# Mutating a nanobody against ribonuclease HII

The target is ribonuclease HII from Actinomycetota: MASSRKGKPRATDGSGALFTHDLGLDCDLVAGADEAGRGCLAGPIVAAAVLLDRACLESEGNGRLSGIGDSKKLTAKARERLYPEVLTCAVRVVVVMRSARYIDAHGLHVSNIECLAKAIEGLGAGPEAVTLVDGFALKDCQVPHRKLVKGDNTSAAVAAASVIAKVTRDRCMARAGIQYEGYGFEGHKGYASPGHRDAIRLLGPSPIHRLSFDSDAYAA

The starting nanobody, numbered sequentially along the chain: QVQLQESGGGLVQAGGSLRLSCAASERLDSSYVVGWFRQAPGREREFLAQIRLSDGNTYYAESVKDRTTISRDNAKNTVYLEMNNLNADDTGIYFCAALNRRISRGGGPLIYWGQGTQVTVSS

Structure prediction before any mutation:
């Protein structure tokens, strides 16, 4: 490791590249959007959108938002620490959800696209903002935006949205575990696992299971 | 901790019947659902039948419902599986499972499993 620096601290915590990316967009406002829960057998899909200003992008990667990144790679403790810091640092945060019943009636992809579109629309950012959406181009959305593949590993704004969406959804599933005992929602968050499928077979599906999904656990 | 002990497996002639027992080490209260599964070699575990201890309501997998009965004897703290008209596809290890609807572990539901009992159907 080259050590030549004259009292200048290094910004090398792994999240710095995300903030550098967004600063390189050369705009005052960067919005990011991401969803959680697309692949679950149960529970809602949750989209979040986060609007960051240049002051946040310049300062908080080494401060309040240090260590932010792909929410699925963060520990639960790290996500819980970062969640309130995103709320403190962001200009605005929007969360949009769709229930399992809505997904069954309208389709997963439609529900996902609508949640993301409504989330970025709710930010109310003007034309000078750059809006980045993780993994999806929102074909009929009136808000100008850019698709980013693996955006939560590329953009600080998308990473922040991923944390908000994931923490929000995880909290919903913890509550669902209390209401619908025995499925283990507090642990697996509605995702498929051998234990989750066995519980469905023993208890039947709950009101929040996505019955339109093709799962052998639903076969009688 | 609940321990489940299956018995009644073994070699059965095709067209015959079986009756398996699942004895619990302690009384299972109304919060439990008890079920039977089986696993053939190289295949995933397959649900067969369940009984809800709160009301005695039963449910059966479609593939076996016409020849299968699950029942309980509360005095013996035992759940039974009866299956008729056996064929070679019924060969496998049969497991009893009990789920307490009010208890869960991090990462998934808390299901107590028996060790399993082998059923082999000869043709």
């Amino acid at each position: 490791m080259a050590s030549s620096r004259k009292g200048k601290p290094r910004a090398t915590d792994g999240s710095g590249a995300l903030f550098t990316h967004d600063l390189g967009l050369d705009c005052d406002l960067v919005a990011g959007a991401d969803e959680a829960g697309r692949g679950c057998l149960a529970g809602p899909i949750v989209a979040a959108a986060v609007l960051l200003d240049r002051a946040c992008l310049e300062s908080e990667g080494n401060g309040r938002l240090s260590g932010i990144g792909d929410s699925k790679k963060l520990t639960a403790k790290a996500r819980e620490r970062l969640y309130p810091e995103v709320l403190t640092c962001a200009v605005r945060v929007v969360v949009v959800m769709r229930s399992a019943r809505y997904i069954d009636a309208h389709g997963l992809h439609v529900s996902n696209i609508e949640c993301l579109a409504k989330a970025i629309e709710g930010l109310g950012a003007g034309p000078e903002a750059v809006t980045l959406v993780d993994g999806f181009a929102l074909k009929d959305c009136q808000v100008p935006h850019r698709k980013l593949v693996k955006g939560d590993n590329t953009s600080a704004a998308v990473a922040a949205a991923s944390v908000i969406a994931k923490v929000t959804r995880d909290r919903c599933m913890a509550r669902a575990g209390i209401q619908y005992e025995g499925y283990g929602f507090e642990g697996h968050k509605g995702y498929a696992s051998p234990g989750h499928r066995d519980a469905i077979r023993l208890l039947g599906p709950s009101p929040i299971h996505r019955l339109s999904f093709d799962s052998d656990a639903y076969a009688a | 901790q609940v321990q489940l002990q299956e018995s009644g497996g073994g070699l059965v002639q095709a067209g015959g019947s079986l009756r398996l027992s699942c004895a619990a080490s302690e009384r299972l209260d109304s919060s439990y659902v008890v079920g039977w599964f089986r696993q053939a070699p190289g295949r995933e575990r397959e649900f067969l039948a369940q009984i809800r201890l709160s009301d005695g309501n039963t449910y059966y997998a479609e593939s076996v419902k016409d020849r299968t009965t699950i029942s309980r004897d509360n005095a013996k703290n035992t759940v039974y599986l009866e299956m008729n008209n056996l064929n070679a596809d019924d060969t496998g290890i049969y497991f009893c499972a009990a789920l307490n609807r009010r208890i869960s572990r991090g990462g998934g539901p808390l299901i107590y499993w028996g060790q399993g009992t082998q059923v082999t159907v000869s043709s």

All structures and binding effects described here are predicted by computer, not measured at the bench.

1. The first variant combines Q50I in the binder's CDR2 loop with G107F in CDR3, making both sites more hydrophobic. The starting design has no reliable placement on the target, so the contacts of Gln50 and Gly107 are unknown. The model suggests that the pair leaves affinity about where it was. The variant cannot be placed either, and the starting sequence remains the working design.

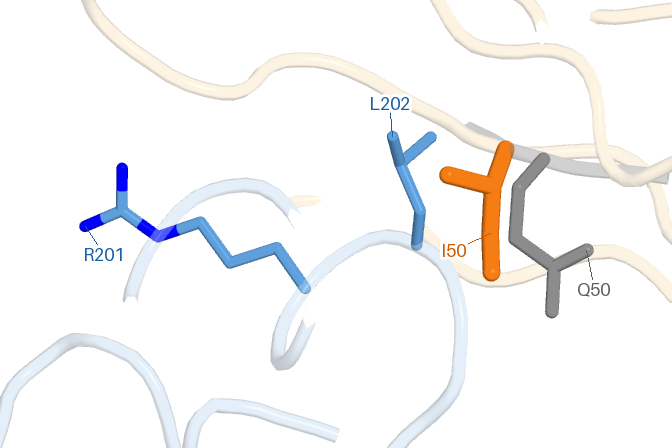
Q50I, with the old side chain in gray, the new one in orange, and target Arg201 and Leu202 in blue. These views use one predicted model apiece and draw its polar contacts as dashes; some don't hold up in repeat predictions, and the text doesn't count them.

2. Y59F removes a hydroxyl in CDR2, while R101N removes a positive charge in CDR3. Neither old residue has a known partner. The predicted call on this pair: worse. With the binding geometry still uncertain, contacts cannot explain the drop, and both mutations are discarded.

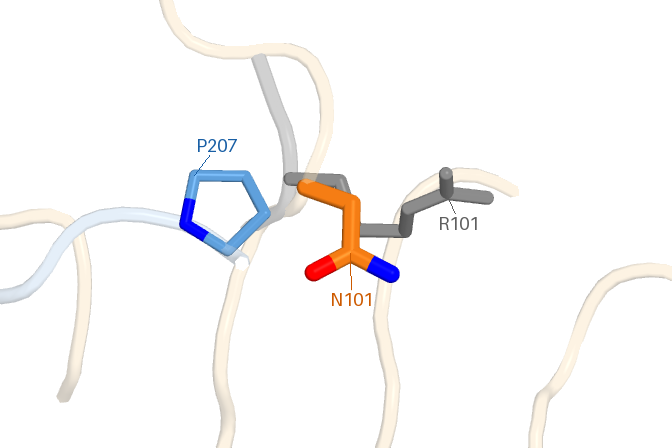
R101N near target Pro207, with the old binder laid onto the new pose.

3. R102H and P109N replace an arginine and a proline in CDR3, again with no contacts to go on. A note on this pair: predicted binding goes down. No trustworthy complex emerges to show which mutation is responsible, and neither is kept.

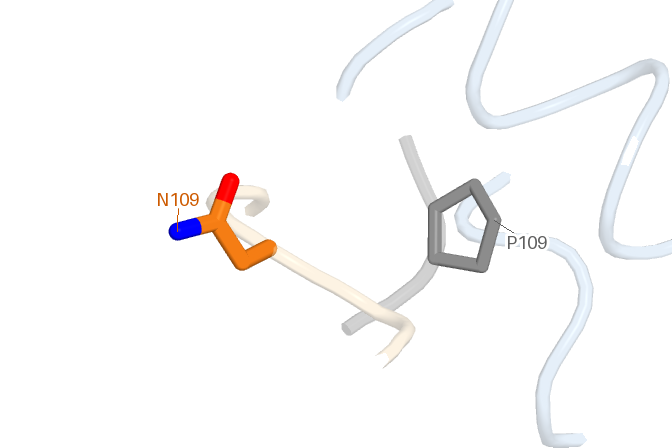
P109N, with the old binder laid onto the new pose and no target residue near enough to draw.

4. I103L moves the branch point of a CDR3 side chain whose contacts are unknown. For I103L, predicted binding to the target is higher. The nanobody now settles into a defined position, yet Leu103 makes no consistent contact with the target. The benefit may be indirect, perhaps because leucine allows loop shapes that beta-branched isoleucine disfavors. I103L enters the working design.

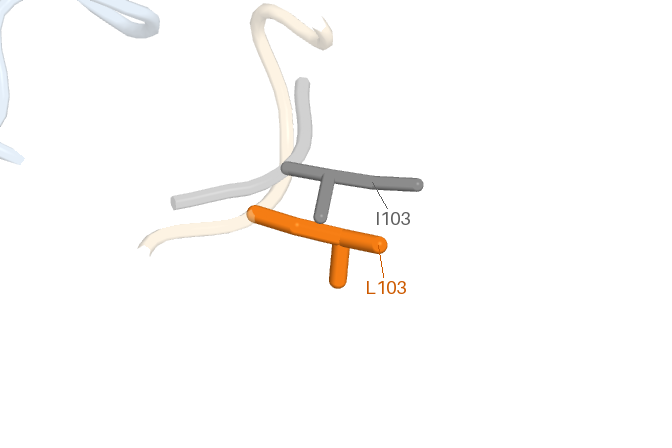
I103L, with no target residue close enough to be shown.

5. S30D adds a negative charge in CDR1, and Q50T shortens a polar side chain in CDR2. Binder Ser30 has no lasting target contact, while Gln50 rests against target Leu202 and hydrogen-bonds to its backbone. Carrying both mutations, the binder is greatly improved in predicted binding over the working design. Thr50 keeps the same interactions, Asp30 finds no stable partner, and binder Phe47 loses its contact with target Leu202. Threonine may hold the hydrogen bond with less flexibility to give up, but the contacts do not explain so large a gain, and neither mutation can be credited alone. Both carry forward.

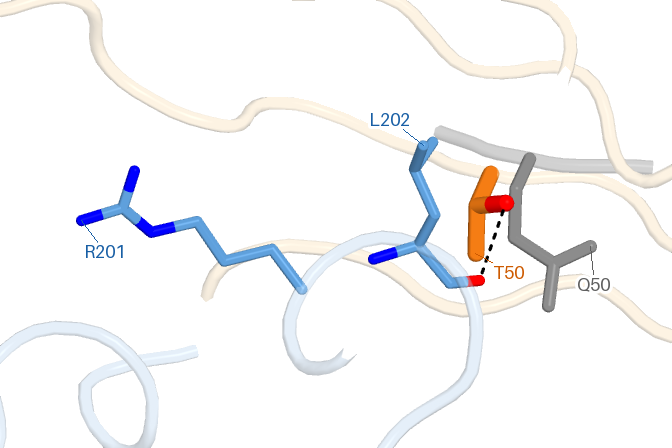
Q50T beside target Arg201 and Leu202.

6. T50L and A97T change two binder residues near target Leu202. Thr50 lies against it and hydrogen-bonds to its backbone, while Ala97 in CDR3 only grazes it. For this binder, the pair is predicted to hinder binding severely. The complex is no longer well defined. Leucine cannot make a side-chain hydrogen bond, and threonine at 97 may crowd the site, so either could be responsible. Both are dropped.

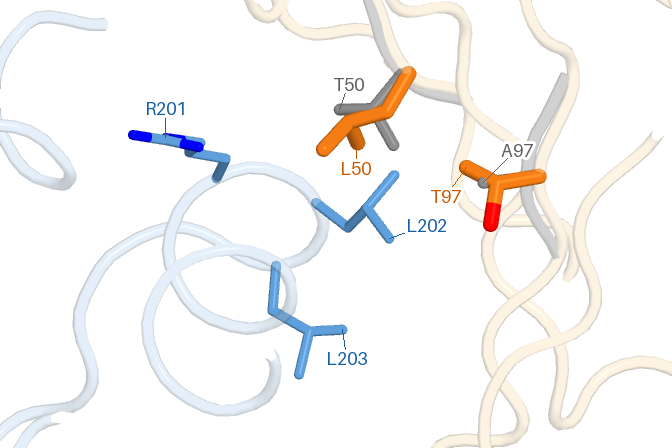
T50L and A97T near target Arg201, Leu202 and Leu203, with the variant laid onto the earlier design's pose.

7. G107R puts a long, positive side chain on a CDR3 glycine whose backbone hydrogen-bonds to that of target His188. The model suggests that G107R leaves affinity roughly unchanged. Arg107 preserves the bond, which needs no particular side chain, and also leans on target Gly187. That extra contact apparently adds little, and the working design keeps glycine.

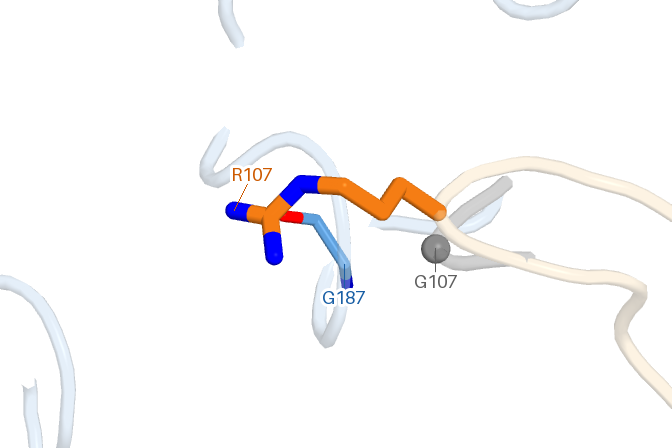
G107R next to target Gly187.

8. Y59R in CDR2 comes with N100V in CDR3. Binder Tyr59 sits against target Ala220, and Asn100 just brushes target Gly182. The computed call: better. Arg59 hydrogen-bonds to the backbone of target Arg201 and contacts target Gly204, while Val100 remains marginal. Binder Leu103 now meets target Gly177, Ile178 and Glu186. In exchange, binder Arg45 loses a salt bridge to target Asp198, and binder Arg101 and Gly107 lose backbone hydrogen bonds to target Gly182 and His188, respectively. Arginine plausibly suits the exposed carbonyls at the end of a target helix, though the gain belongs to the pair and may reflect the wider rearrangement. Both join the working design.

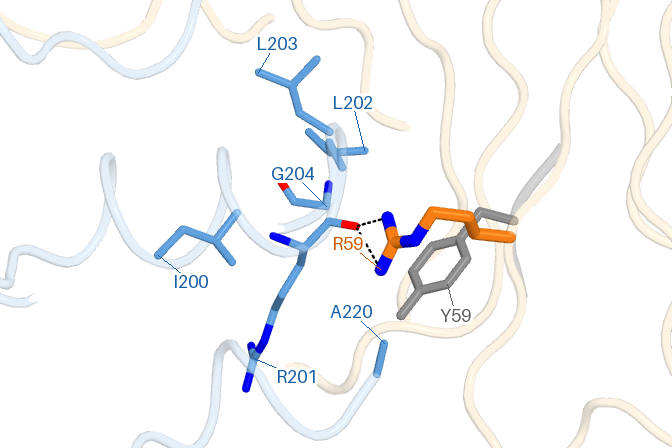
Y59R with target Ile200 through Gly204 and Ala220.

9. L99R introduces a charge in CDR3 where binder Leu99 nestles among target Gly182, Ala199, Leu202 and Leu203. A note on L99R: predicted binding goes down sharply. The variant has no dependable placement. The likely reason is that this largely nonpolar patch cannot compensate for burying a long, charged side chain. Leu99 stays.

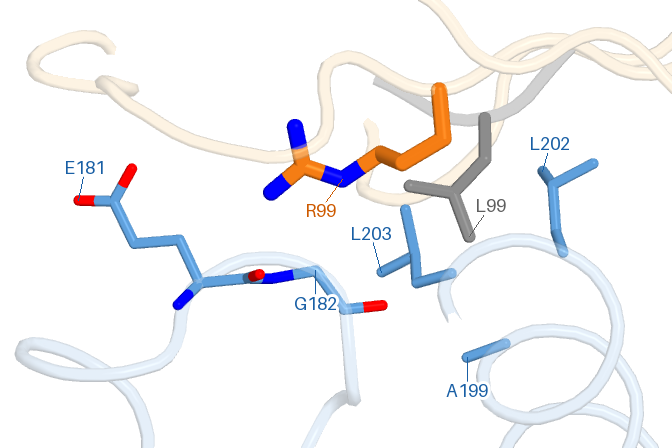
L99R among target Glu181, Gly182, Ala199, Leu202 and Leu203.

10. R59Y restores the original tyrosine, and L99F puts an aromatic ring in place of leucine. Binder Arg59 engages target Arg201 and Gly204, while Leu99 fills the patch beside target Leu202. For this pair, modelled binding is far lower. No new contacts can be assigned with confidence. Earlier designs dock well with Tyr59, which casts suspicion on the bulkier phenylalanine, but this variant does not separate the two. Neither is adopted.

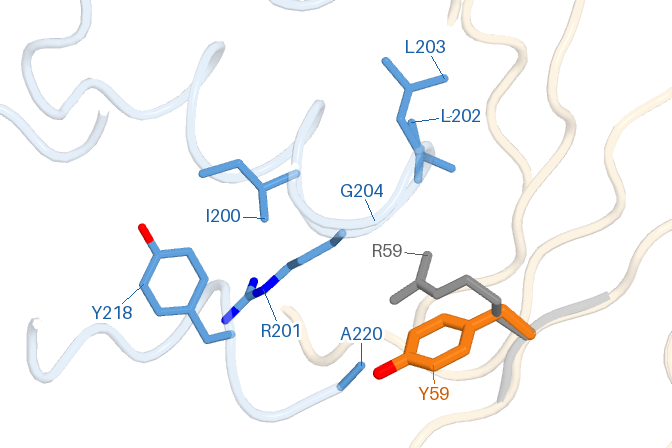
R59Y near target Ile200 through Gly204, Tyr218 and Ala220, with the variant overlaid on the earlier design's pose.

11. L99Y, on its own, replaces the leucine facing target Gly182, Ala199, Leu202 and Leu203. Carrying L99Y, the binder is heavily impaired in predicted binding relative to the working design. Its position on the target becomes uncertain. Alongside the arginine and phenylalanine variants, this suggests that the patch selects for size and shape as well as hydrophobicity. The working design is unchanged.

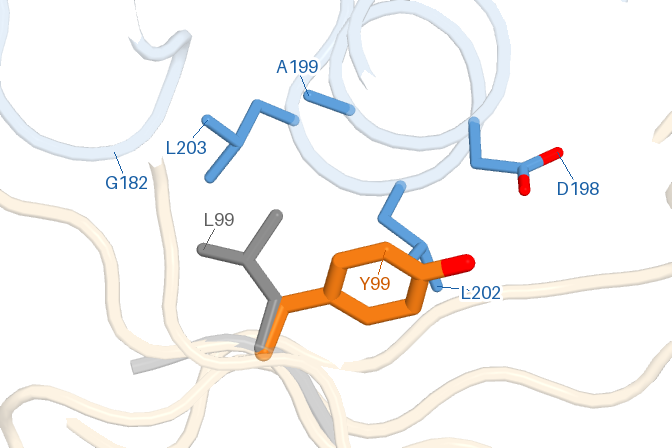
L99Y with target Gly182, Asp198, Ala199, Leu202 and Leu203, the variant superimposed on the earlier design's pose.

12. L99N makes that same leucine site polar, and P109M removes a rigid ring from CDR3. Binder Pro109 lies against target Tyr183, Gly184, Gly195 and Ala199. For this binder, the combination is expected to hinder binding greatly. The model finds no reliable arrangement. Asparagine probably matches the nonpolar patch poorly, and methionine may loosen the loop, but their effects cannot be told apart. Both are set aside.

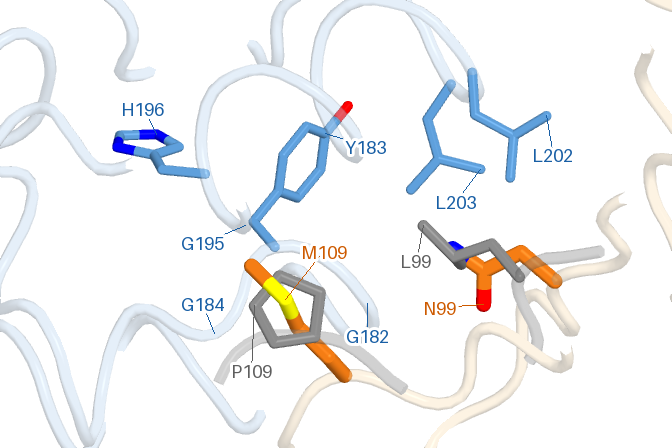
P109M and L99N with target Gly182, Tyr183, Gly184, Gly195, His196, Leu202 and Leu203.

13. L103Y enlarges the CDR3 residue resting on target Gly177, Ile178 and Glu186. The model suggests that affinity stays about where it was. Tyr103 touches the same residues, and the backbone of binder Arg105 gains a hydrogen bond to target Glu186. This surface seems open enough to accept a ring without rewarding it, so Leu103 is retained.

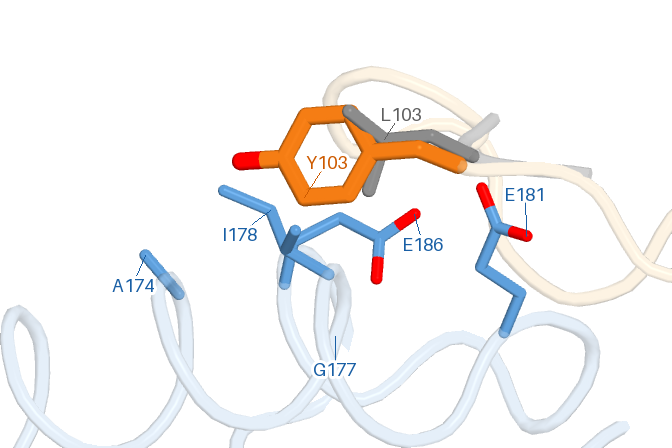
L103Y against target Ala174, Gly177, Ile178, Glu181 and Glu186.

14. G107K adds a lysine where binder Gly107 now only skims target Gly187. The predicted call: no real difference. Lys107 has no persistent target contact, although binder Arg101 picks up one with target Gly182. As with arginine here, the side chain probably stays mostly in solvent. Glycine remains.

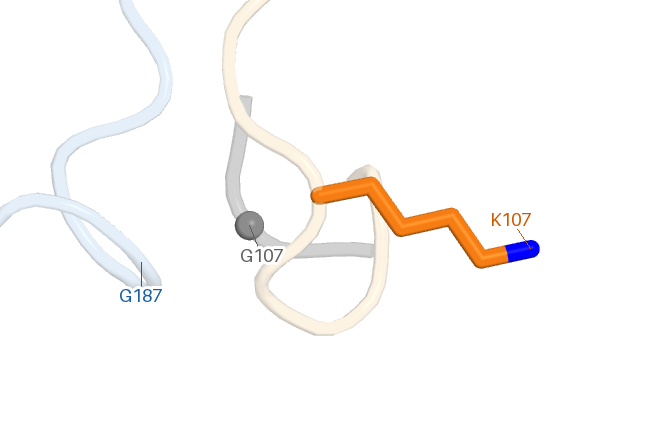
G107K near target Gly187.

The best design carries S30D, Q50T, Y59R, N100V and I103L, and is predicted to bind far better than the start, with a confidently modelled interface: QVQLQESGGGLVQAGGSLRLSCAASERLDDSYVVGWFRQAPGREREFLATIRLSDGNTRYAESVKDRTTISRDNAKNTVYLEMNNLNADDTGIYFCAALVRRLSRGGGPLIYWGQGTQVTVSS

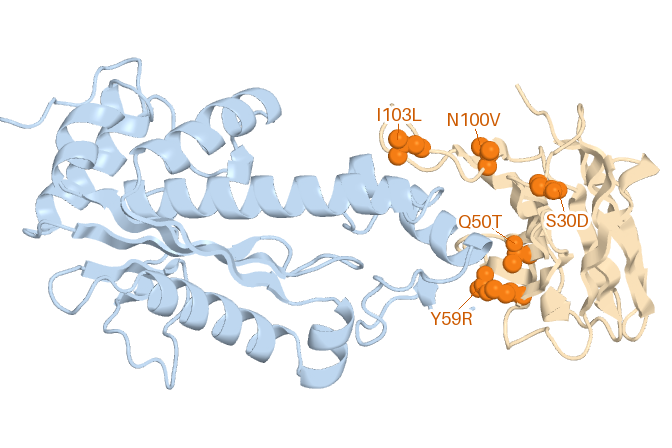
The final complex, with the target in pale blue, the binder in pale orange and side chains that differ from the start as orange spheres.

The predictions favor a binder that covers the target helix from Gly195 to Leu203 with nonpolar side chains. Binder Val33, Phe37, Leu99 and Ile111 gather around target Leu202, while Pro109 spans the helix and the neighboring loop. From the binder's framework, Phe47 and Trp113 rest on target Arg201 and Asp198, respectively.

Polar contacts complete the favored interface: a small hydrogen-bonding threonine at binder position 50 and an arginine at 59 reach the target backbone, and binder Glu44 forms a salt bridge with target Arg197. Leucine or tyrosine serves at binder position 103, beside target Ile178, while a positive side chain at 107 brings no predicted gain.

Above all, the predictions favor keeping leucine at binder position 99 and avoiding charged or aromatic replacements. Asparagine there, and the loss of Thr50 or Pro109, also look risky, though that evidence comes only from paired mutations.